A tryptophan in a loop, joined by phenylalanines and isoleucines from strands and a helix, gives this site a greasy character among its charged residues. The target is 4a-hydroxytetrahydrobiopterin dehydratase from Alphaproteobacteria, and the binder is a nanobody.

Target sequence: MLQQLAGWSFVEGEKIIERRYRFPDFAAALAFVNQVGALAESEGHHPDFSFGWGYVTLSLHTHSIGGLHENDFILAARIDALNASR

Starting nanobody: QVQLVESGGGSVQAGGSLRLSCAASGRTSSIALMAWFRQAPGKERENVAVINLSGGLTYYAESVKGRFTISRDNAKNTVYLQMNSLKPEDTAVYYCAALDVSLPPPSGRSGYHYWGQGTQVTVSS

Predicted complex (target, then binder):
Amino acid sequence: MLQQLAGWSFVEGEKIIERRYRFPDFAAALAFVNQVGALAESEGHHPDFSFGWGYVTLSLHTHSIGGLHENDFILAARIDALNASR
Amino acid sequence: QVQLVESGGGSVQAGGSLRLSCAASGRTSSIALMAWFRQAPGKERENVAVINLSGGLTYYAESVKGRFTISRDNAKNTVYLQMNSLKPEDTAVYYCAALDVSLPPPSGRSGYHYWGQGTQVTVSS
């Protein structure tokens, strides 16, 4: 049974975890994307981004296996620890 | 500065059940994930299950999905692994692990900062 807590949720038949964020404008969304991108680069594991005016969507999976790996949960926890503005 | 203590391992016949416990103590406020790993003789250590402590989201390795359940006790910083329908291939030393988001990623480990000493699970046919 799927639990949807702390903003991350399963999508694509449990092959991806995803979190959506809201921001006051485009500049705030872009700043968050850059912050997450720097973290992802240092971890060697990268989300897919979709963002625009006032929003960011982060999607995590492990490309080499076409689904979720424990490393996706590690990155999600690190992203949650960022002091992101809403 | 976090200690993890596993318990609940033992021997059981195939088809049986065991419940492992992992008690976390010390400075636990920045622990964001807890996980179970296992290592059978001659094999690499593998992740079995993960739980996100803030949101409760869980992950399971495919080999245990539907048979194992990871859960937590909110009152005592304890994480459990309920293992049902056990098979001989589940025989391994089981380790509890924890991720501290206040620390940089650990080098040379599977992303977790703290590890227990392990508890043996033996499943006989």

Every structure and mutational effect here is inferred from computational prediction, not measured. Numbering is sequential along each chain, with no antibody scheme. Each mutant is built on and compared with the template, the best design so far.

## Tyr59 to glycine

What happens when p.Tyr59Gly removes a ring from CDR2? Predicted affinity hardly changes, and the template stays. Tyr59 lies against the target's Leu68, His69, Glu70 and Phe73, whereas glycine only grazes Phe73. The binder's Val50 gains contact with Phe73, which may compensate.

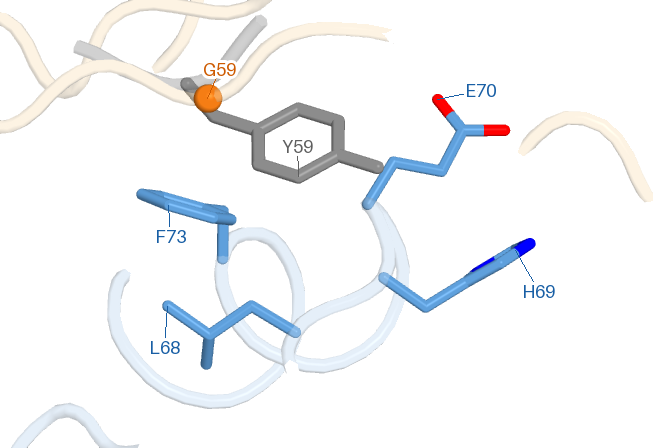
The mutation p.Tyr59Gly, with the old side chain gray, the new residue orange, and target Leu68, His69, Glu70 and Phe73 blue. Throughout, dashed lines are the polar contacts of just the one model drawn; only those that persist from model to model count as bonds in the text.

## Tyr112 to lysine

How does p.Tyr112Lys in CDR3 fare? It scores far below the template. Tyr112 hydrogen-bonds to target Glu70 and rests on Ile74. Lysine could in principle pair with the glutamate, but the mutant cannot be placed reliably, suggesting that the ring matters.

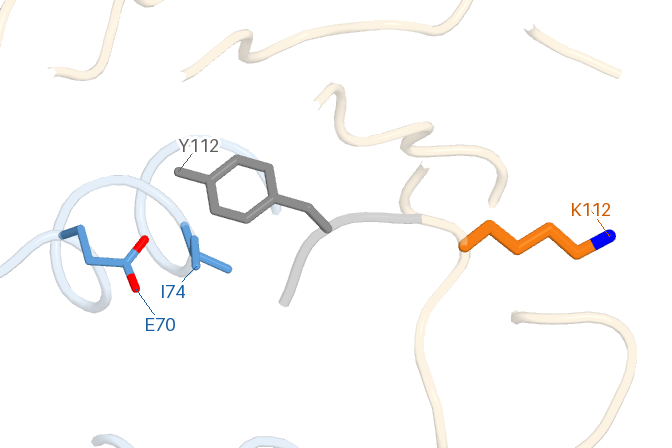
The p.Tyr112Lys mutant overlaid on the template's pose, by target Glu70 and Ile74.

## Positions 33, 56 and 110

What about p.Leu33Asp, p.Gly56Asp and p.Ser110Gly, one in each CDR? Predicted affinity decreases sharply, and no dependable pose emerges. Gly56 and Ser110 only skim the target, while Leu33 meets its Phe73, Ile74 and Ala77. A charge on that nonpolar patch is a plausible cause, though not an isolated one.

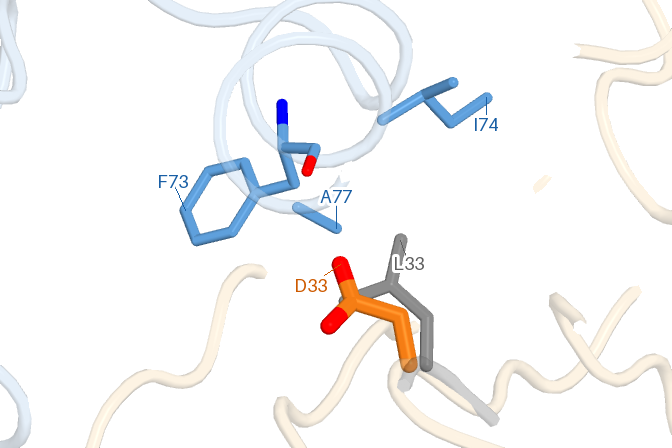
The p.Leu33Asp mutation overlaid on the template's pose, by target Phe73, Ile74 and Ala77.

## Leu57 to valine

Does CDR2 suit the shorter side chain of p.Leu57Val? This mutant is expected to be a weaker binder. Leu57 reaches target Phe10, Ile17 and Phe73. Valine may fall short, though its placement is uncertain.

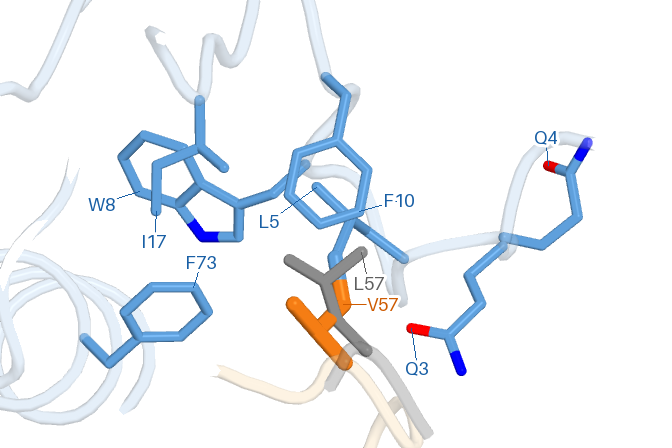
A view of p.Leu57Val with target residues including Phe10, Ile17 and Phe73.

## Tyr112 to phenylalanine

What if p.Tyr112Phe removes just a hydroxyl? Predicted affinity increases, and this mutant becomes the template. The hydrogen bond to target Glu70 disappears, but the ring stays on Ile74. Together with the lysine result, this suggests that nonpolar packing is what counts here.

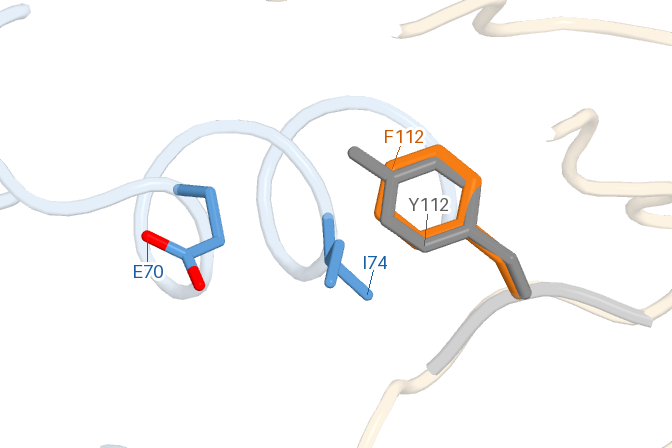
A view of p.Tyr112Phe with target Glu70 and Ile74.

## Positions 32, 57 and 101

How does added bulk from p.Ala32Leu, p.Leu57Phe and p.Val101Ile play out? The result is a far poorer predicted binder. In the template, Ala32 brushes target Ala77, Leu57 nestles among Trp8, Phe10, Ile17 and Phe73, and Val101 covers Ala77 and Ala81. Crowding is possible, but the mutant's pose is unreliable and no single mutation can be blamed.

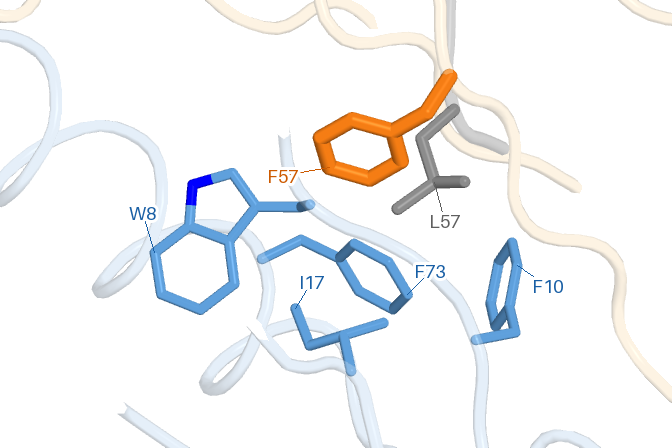
The p.Leu57Phe mutation among target Trp8, Phe10, Ile17 and Phe73.

## Leu99 to valine

Does trimming CDR3 with p.Leu99Val matter? The mutant scores about level with the template and is not kept. Either side chain reaches target Ile74, so a smaller hydrophobic residue seems sufficient.

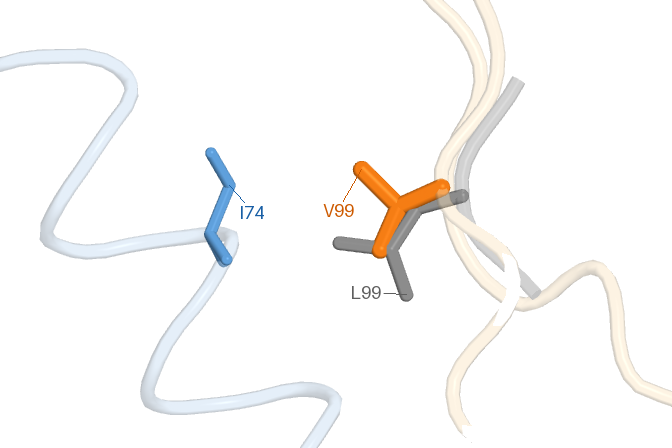
A view of p.Leu99Val with target Ile74.

## Leu99 to lysine

And a charge at that spot, with p.Leu99Lys? It is predicted to destabilize the complex severely. No convincing pose remains, probably because a charged amine is costly to bury where leucine meets target Ile74.

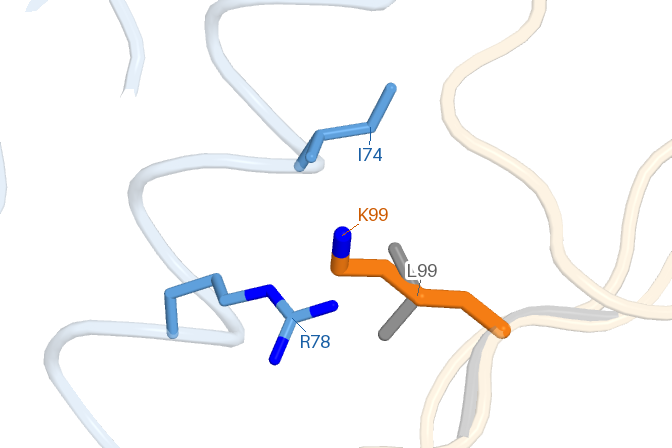
The p.Leu99Lys mutant overlaid on the template's pose, by target Ile74 and Arg78.

## Gly111 to serine

What does p.Gly111Ser do in CDR3? Predicted affinity holds steady, and glycine stays. Glycine grazes target Ile74 and serine adds only a faint touch on Asn71, as befits a peripheral position.

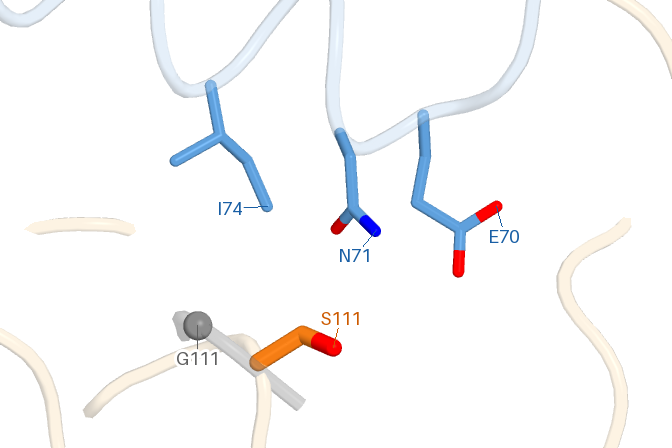
A view of p.Gly111Ser with target Glu70, Asn71 and Ile74.

## Ser54 to glutamine

Does the longer polar side chain of p.Ser54Gln register? The mutant scores much like the template, which is retained. Neither residue at this CDR2 position makes consistent contact with the target.

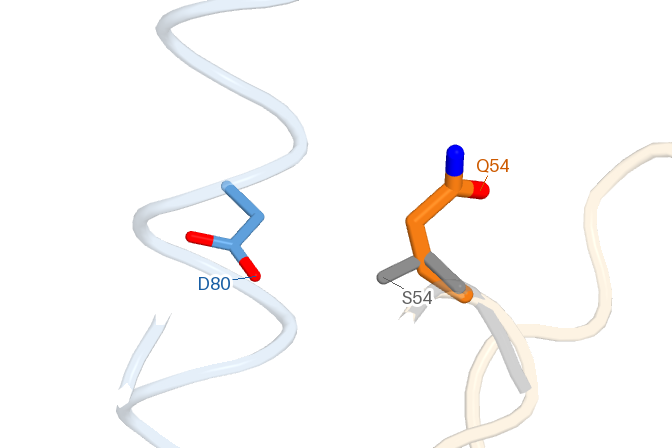
A view of p.Ser54Gln with target Asp80.

## Tyr59 to serine

Can p.Tyr59Ser supply what tyrosine does? Predicted affinity decreases. Serine keeps contact with target Phe73 but gives up Leu68, His69 and Glu70. Since glycine is tolerated in the starting design, the ring's value may depend on the template.

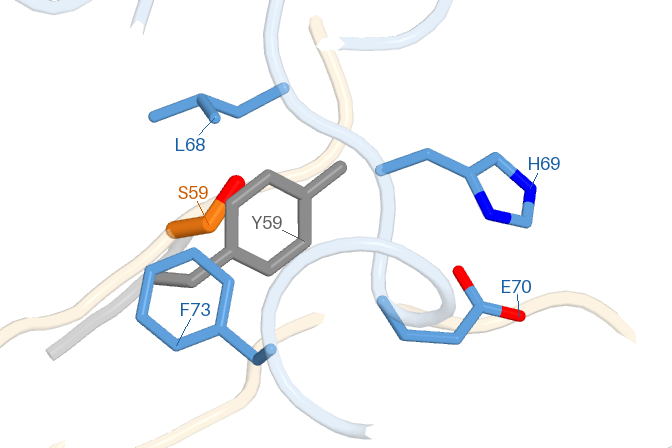
The p.Tyr59Ser mutation beside target Leu68, His69, Glu70 and Phe73.

## Asp100 to phenylalanine

What comes of adding an aromatic ring to CDR3 with p.Asp100Phe? It scores below the template. Both residues merely skim target Arg78. The binder's Val101 gains packing on Arg78 and its Pro105 leaves target Glu43, but these shifts offer no clear explanation.

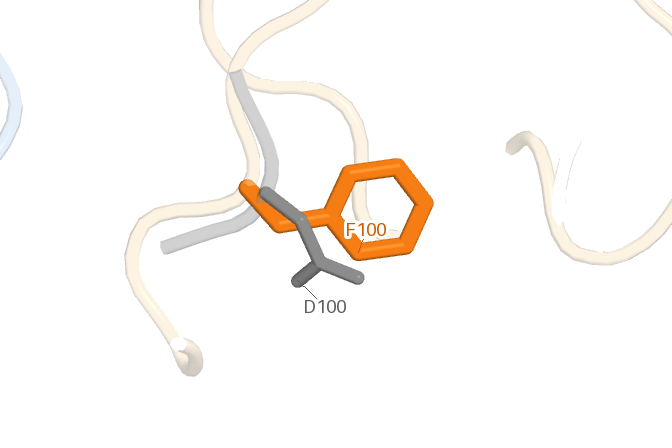
A view of p.Asp100Phe, with no target residue near enough to draw.

## Leu33 to proline

How does CDR1 take p.Leu33Pro? The mutant is a poorer predicted binder. Proline still meets target Ala77 but loses Phe73 and Ile74, presumably because its compact ring lacks leucine's reach.

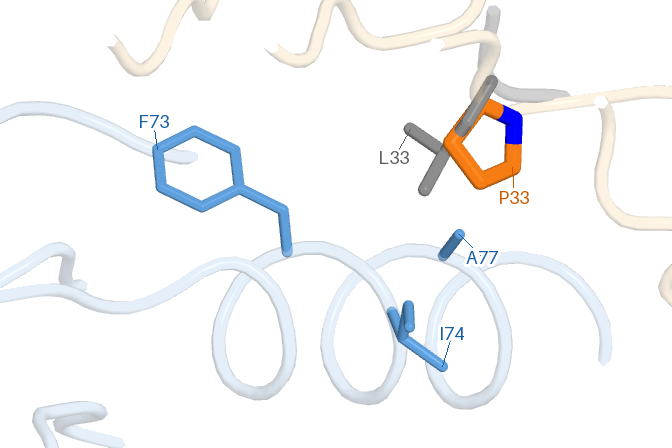
The p.Leu33Pro mutation beside target Phe73, Ile74 and Ala77.

## Positions 52, 57 and 99

What do p.Asn52Leu, p.Leu57Met and p.Leu99Val do together? They are predicted to stabilize the complex, and all three enter the template.

In CDR2, Asn52 hardly reaches target Asp80, whereas Leu52 lies against Trp8 and Ala77. The flexible Met57 keeps leucine's partners, target Trp8, Phe10, Ile17 and Phe73, and adds Ser9. Val99 stays on target Ile74, and the binder's Ser54 gains a hydrogen bond to target Asp80. Because p.Leu99Val alone is neutral, fuller hydrophobic coverage by CDR2 is the likely cause, though its two mutations cannot be separated.

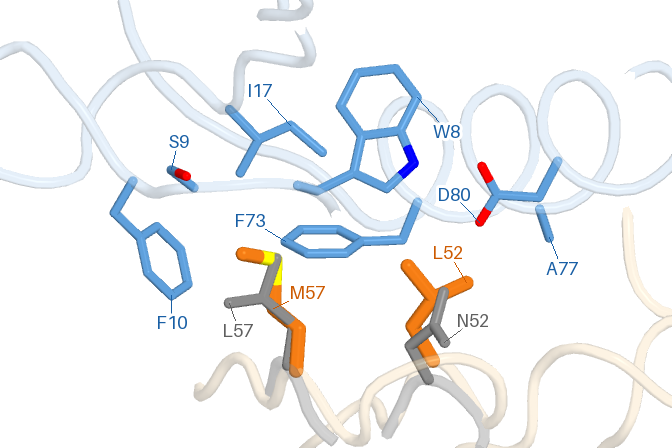
The p.Leu57Met and p.Asn52Leu mutations with target residues including Trp8, Phe10, Phe73 and Ala77.

## Leu33 to glycine

What if p.Leu33Gly removes this side chain altogether? Predicted affinity decreases steeply. Leucine's contacts with target Phe73 and Ile74 vanish, while the binder's Leu52 loses target Trp8 and its Ser54 loses the bond to Asp80. Leu33 may therefore help seat the wider interface.

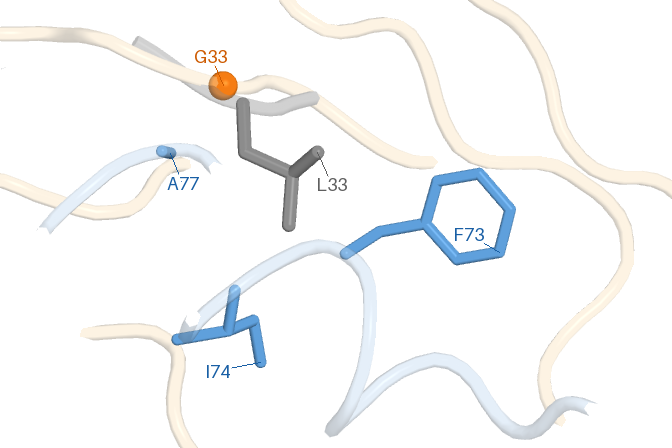
A view of p.Leu33Gly with target Phe73, Ile74 and Ala77.

## Met57 to glutamine

How does p.Met57Gln, similar in length but polar, compare? It is expected to give a much weaker binder. Glutamine hydrogen-bonds to the backbone of target Trp8 and still touches Trp8 and Phe10, but abandons Ser9, Ile17 and Phe73. The new bond apparently cannot repay the lost packing.

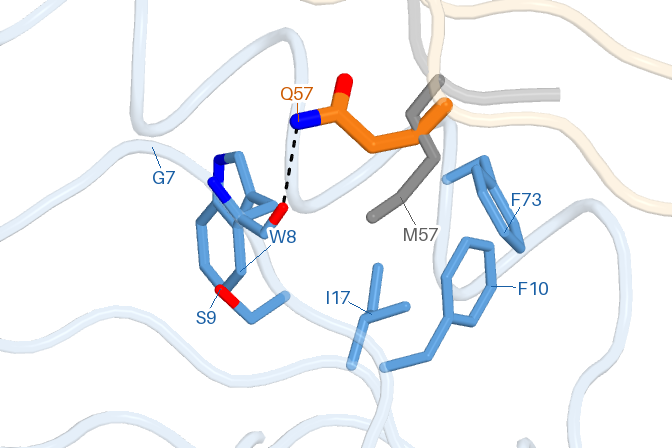
The p.Met57Gln mutation with target residues including Trp8, Phe10, Ile17 and Phe73.

## Positions 101, 103 and 105

What follows from reworking CDR3 with p.Val101Leu, p.Leu103Lys and p.Pro105Gly? The mutant scores below the template. Backbone hydrogen bonds from positions 101 and 103 to target Arg78 survive, but Leu101 misses target Ala81 and Gly105 only brushes Glu43, where proline rests. Lost packing or a floppier loop could be responsible.

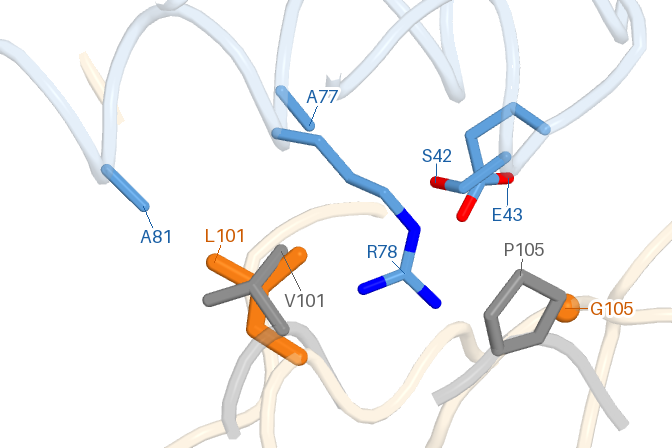
The p.Val101Leu and p.Pro105Gly mutations with target Ser42, Glu43, Ala77, Arg78 and Ala81.

## Tyr59 to glycine, revisited

How does p.Tyr59Gly behave in the current template? Here it is predicted to destabilize the complex. Tyr59 now hydrogen-bonds to the backbone of target Leu68 and leans on Leu68 and Phe73. Glycine leaves only a trace of contact, and the salt bridge from binder Lys65 to target Glu14 also goes. The same mutation can evidently cost more in a different setting.

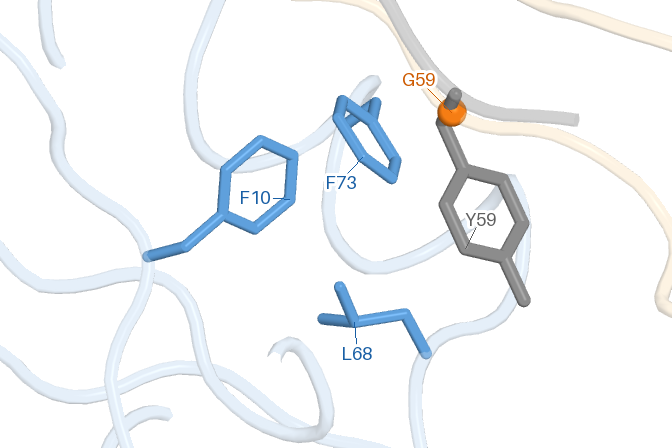
A view of p.Tyr59Gly with target Phe10, Leu68 and Phe73.

## Ala32 to glycine

Does removing a CDR1 methyl group with p.Ala32Gly make a difference? The mutant is a better predicted binder and becomes the template. Position 32 only grazes target Ala77 either way. Elsewhere, the binder's Leu52, Ser54 and Tyr59 gain packing on target Ala76, Asp80 and Phe10 respectively, although Tyr59 loses its bond to Leu68. Glycine may let the neighboring loop settle closer.

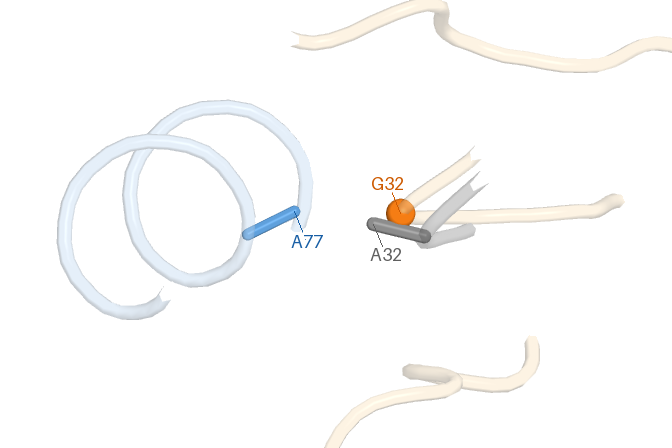
A view of p.Ala32Gly with target Ala77.

## What the target wants

The best design carries p.Ala32Gly, p.Asn52Leu, p.Leu57Met, p.Leu99Val and p.Tyr112Phe. It scores far above the starting nanobody, and its interface is predicted with confidence.

Final nanobody: QVQLVESGGGSVQAGGSLRLSCAASGRTSSIGLMAWFRQAPGKERENVAVILLSGGMTYYAESVKGRFTISRDNAKNTVYLQMNSLKPEDTAVYYCAAVDVSLPPPSGRSGFHYWGQGTQVTVSS

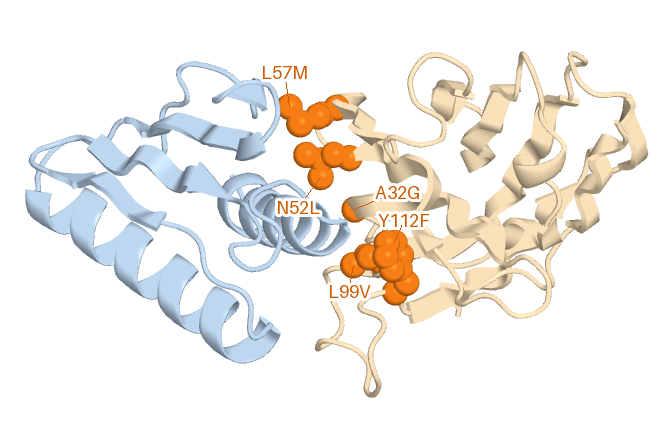
The final complex, with the target pale blue, the binder pale orange and side chains that differ from the start as orange spheres.

The predictions favor hydrophobic cover for the target's Phe73 and Ile74 and the adjoining Trp8, Phe10 and Ile17. On the binder, that means leucine at 33, leucine or valine at 99, phenylalanine at 112, and leucine at 52 together with methionine at 57. Around this core, they favor glycine at 32, tyrosine at 59, and the original Val101, Leu103 and Pro105, a stretch whose backbone holds target Arg78.

They disfavor lysine at 99 or 112, shorter side chains at 33 or 57, glutamine at 57 and phenylalanine at 100. Aspartate at 33 and extra bulk at 32, 57 and 101 are suspect, though seen only in combinations. At this site, the predictions generally reward well-fitted nonpolar packing over an extra hydrogen bond.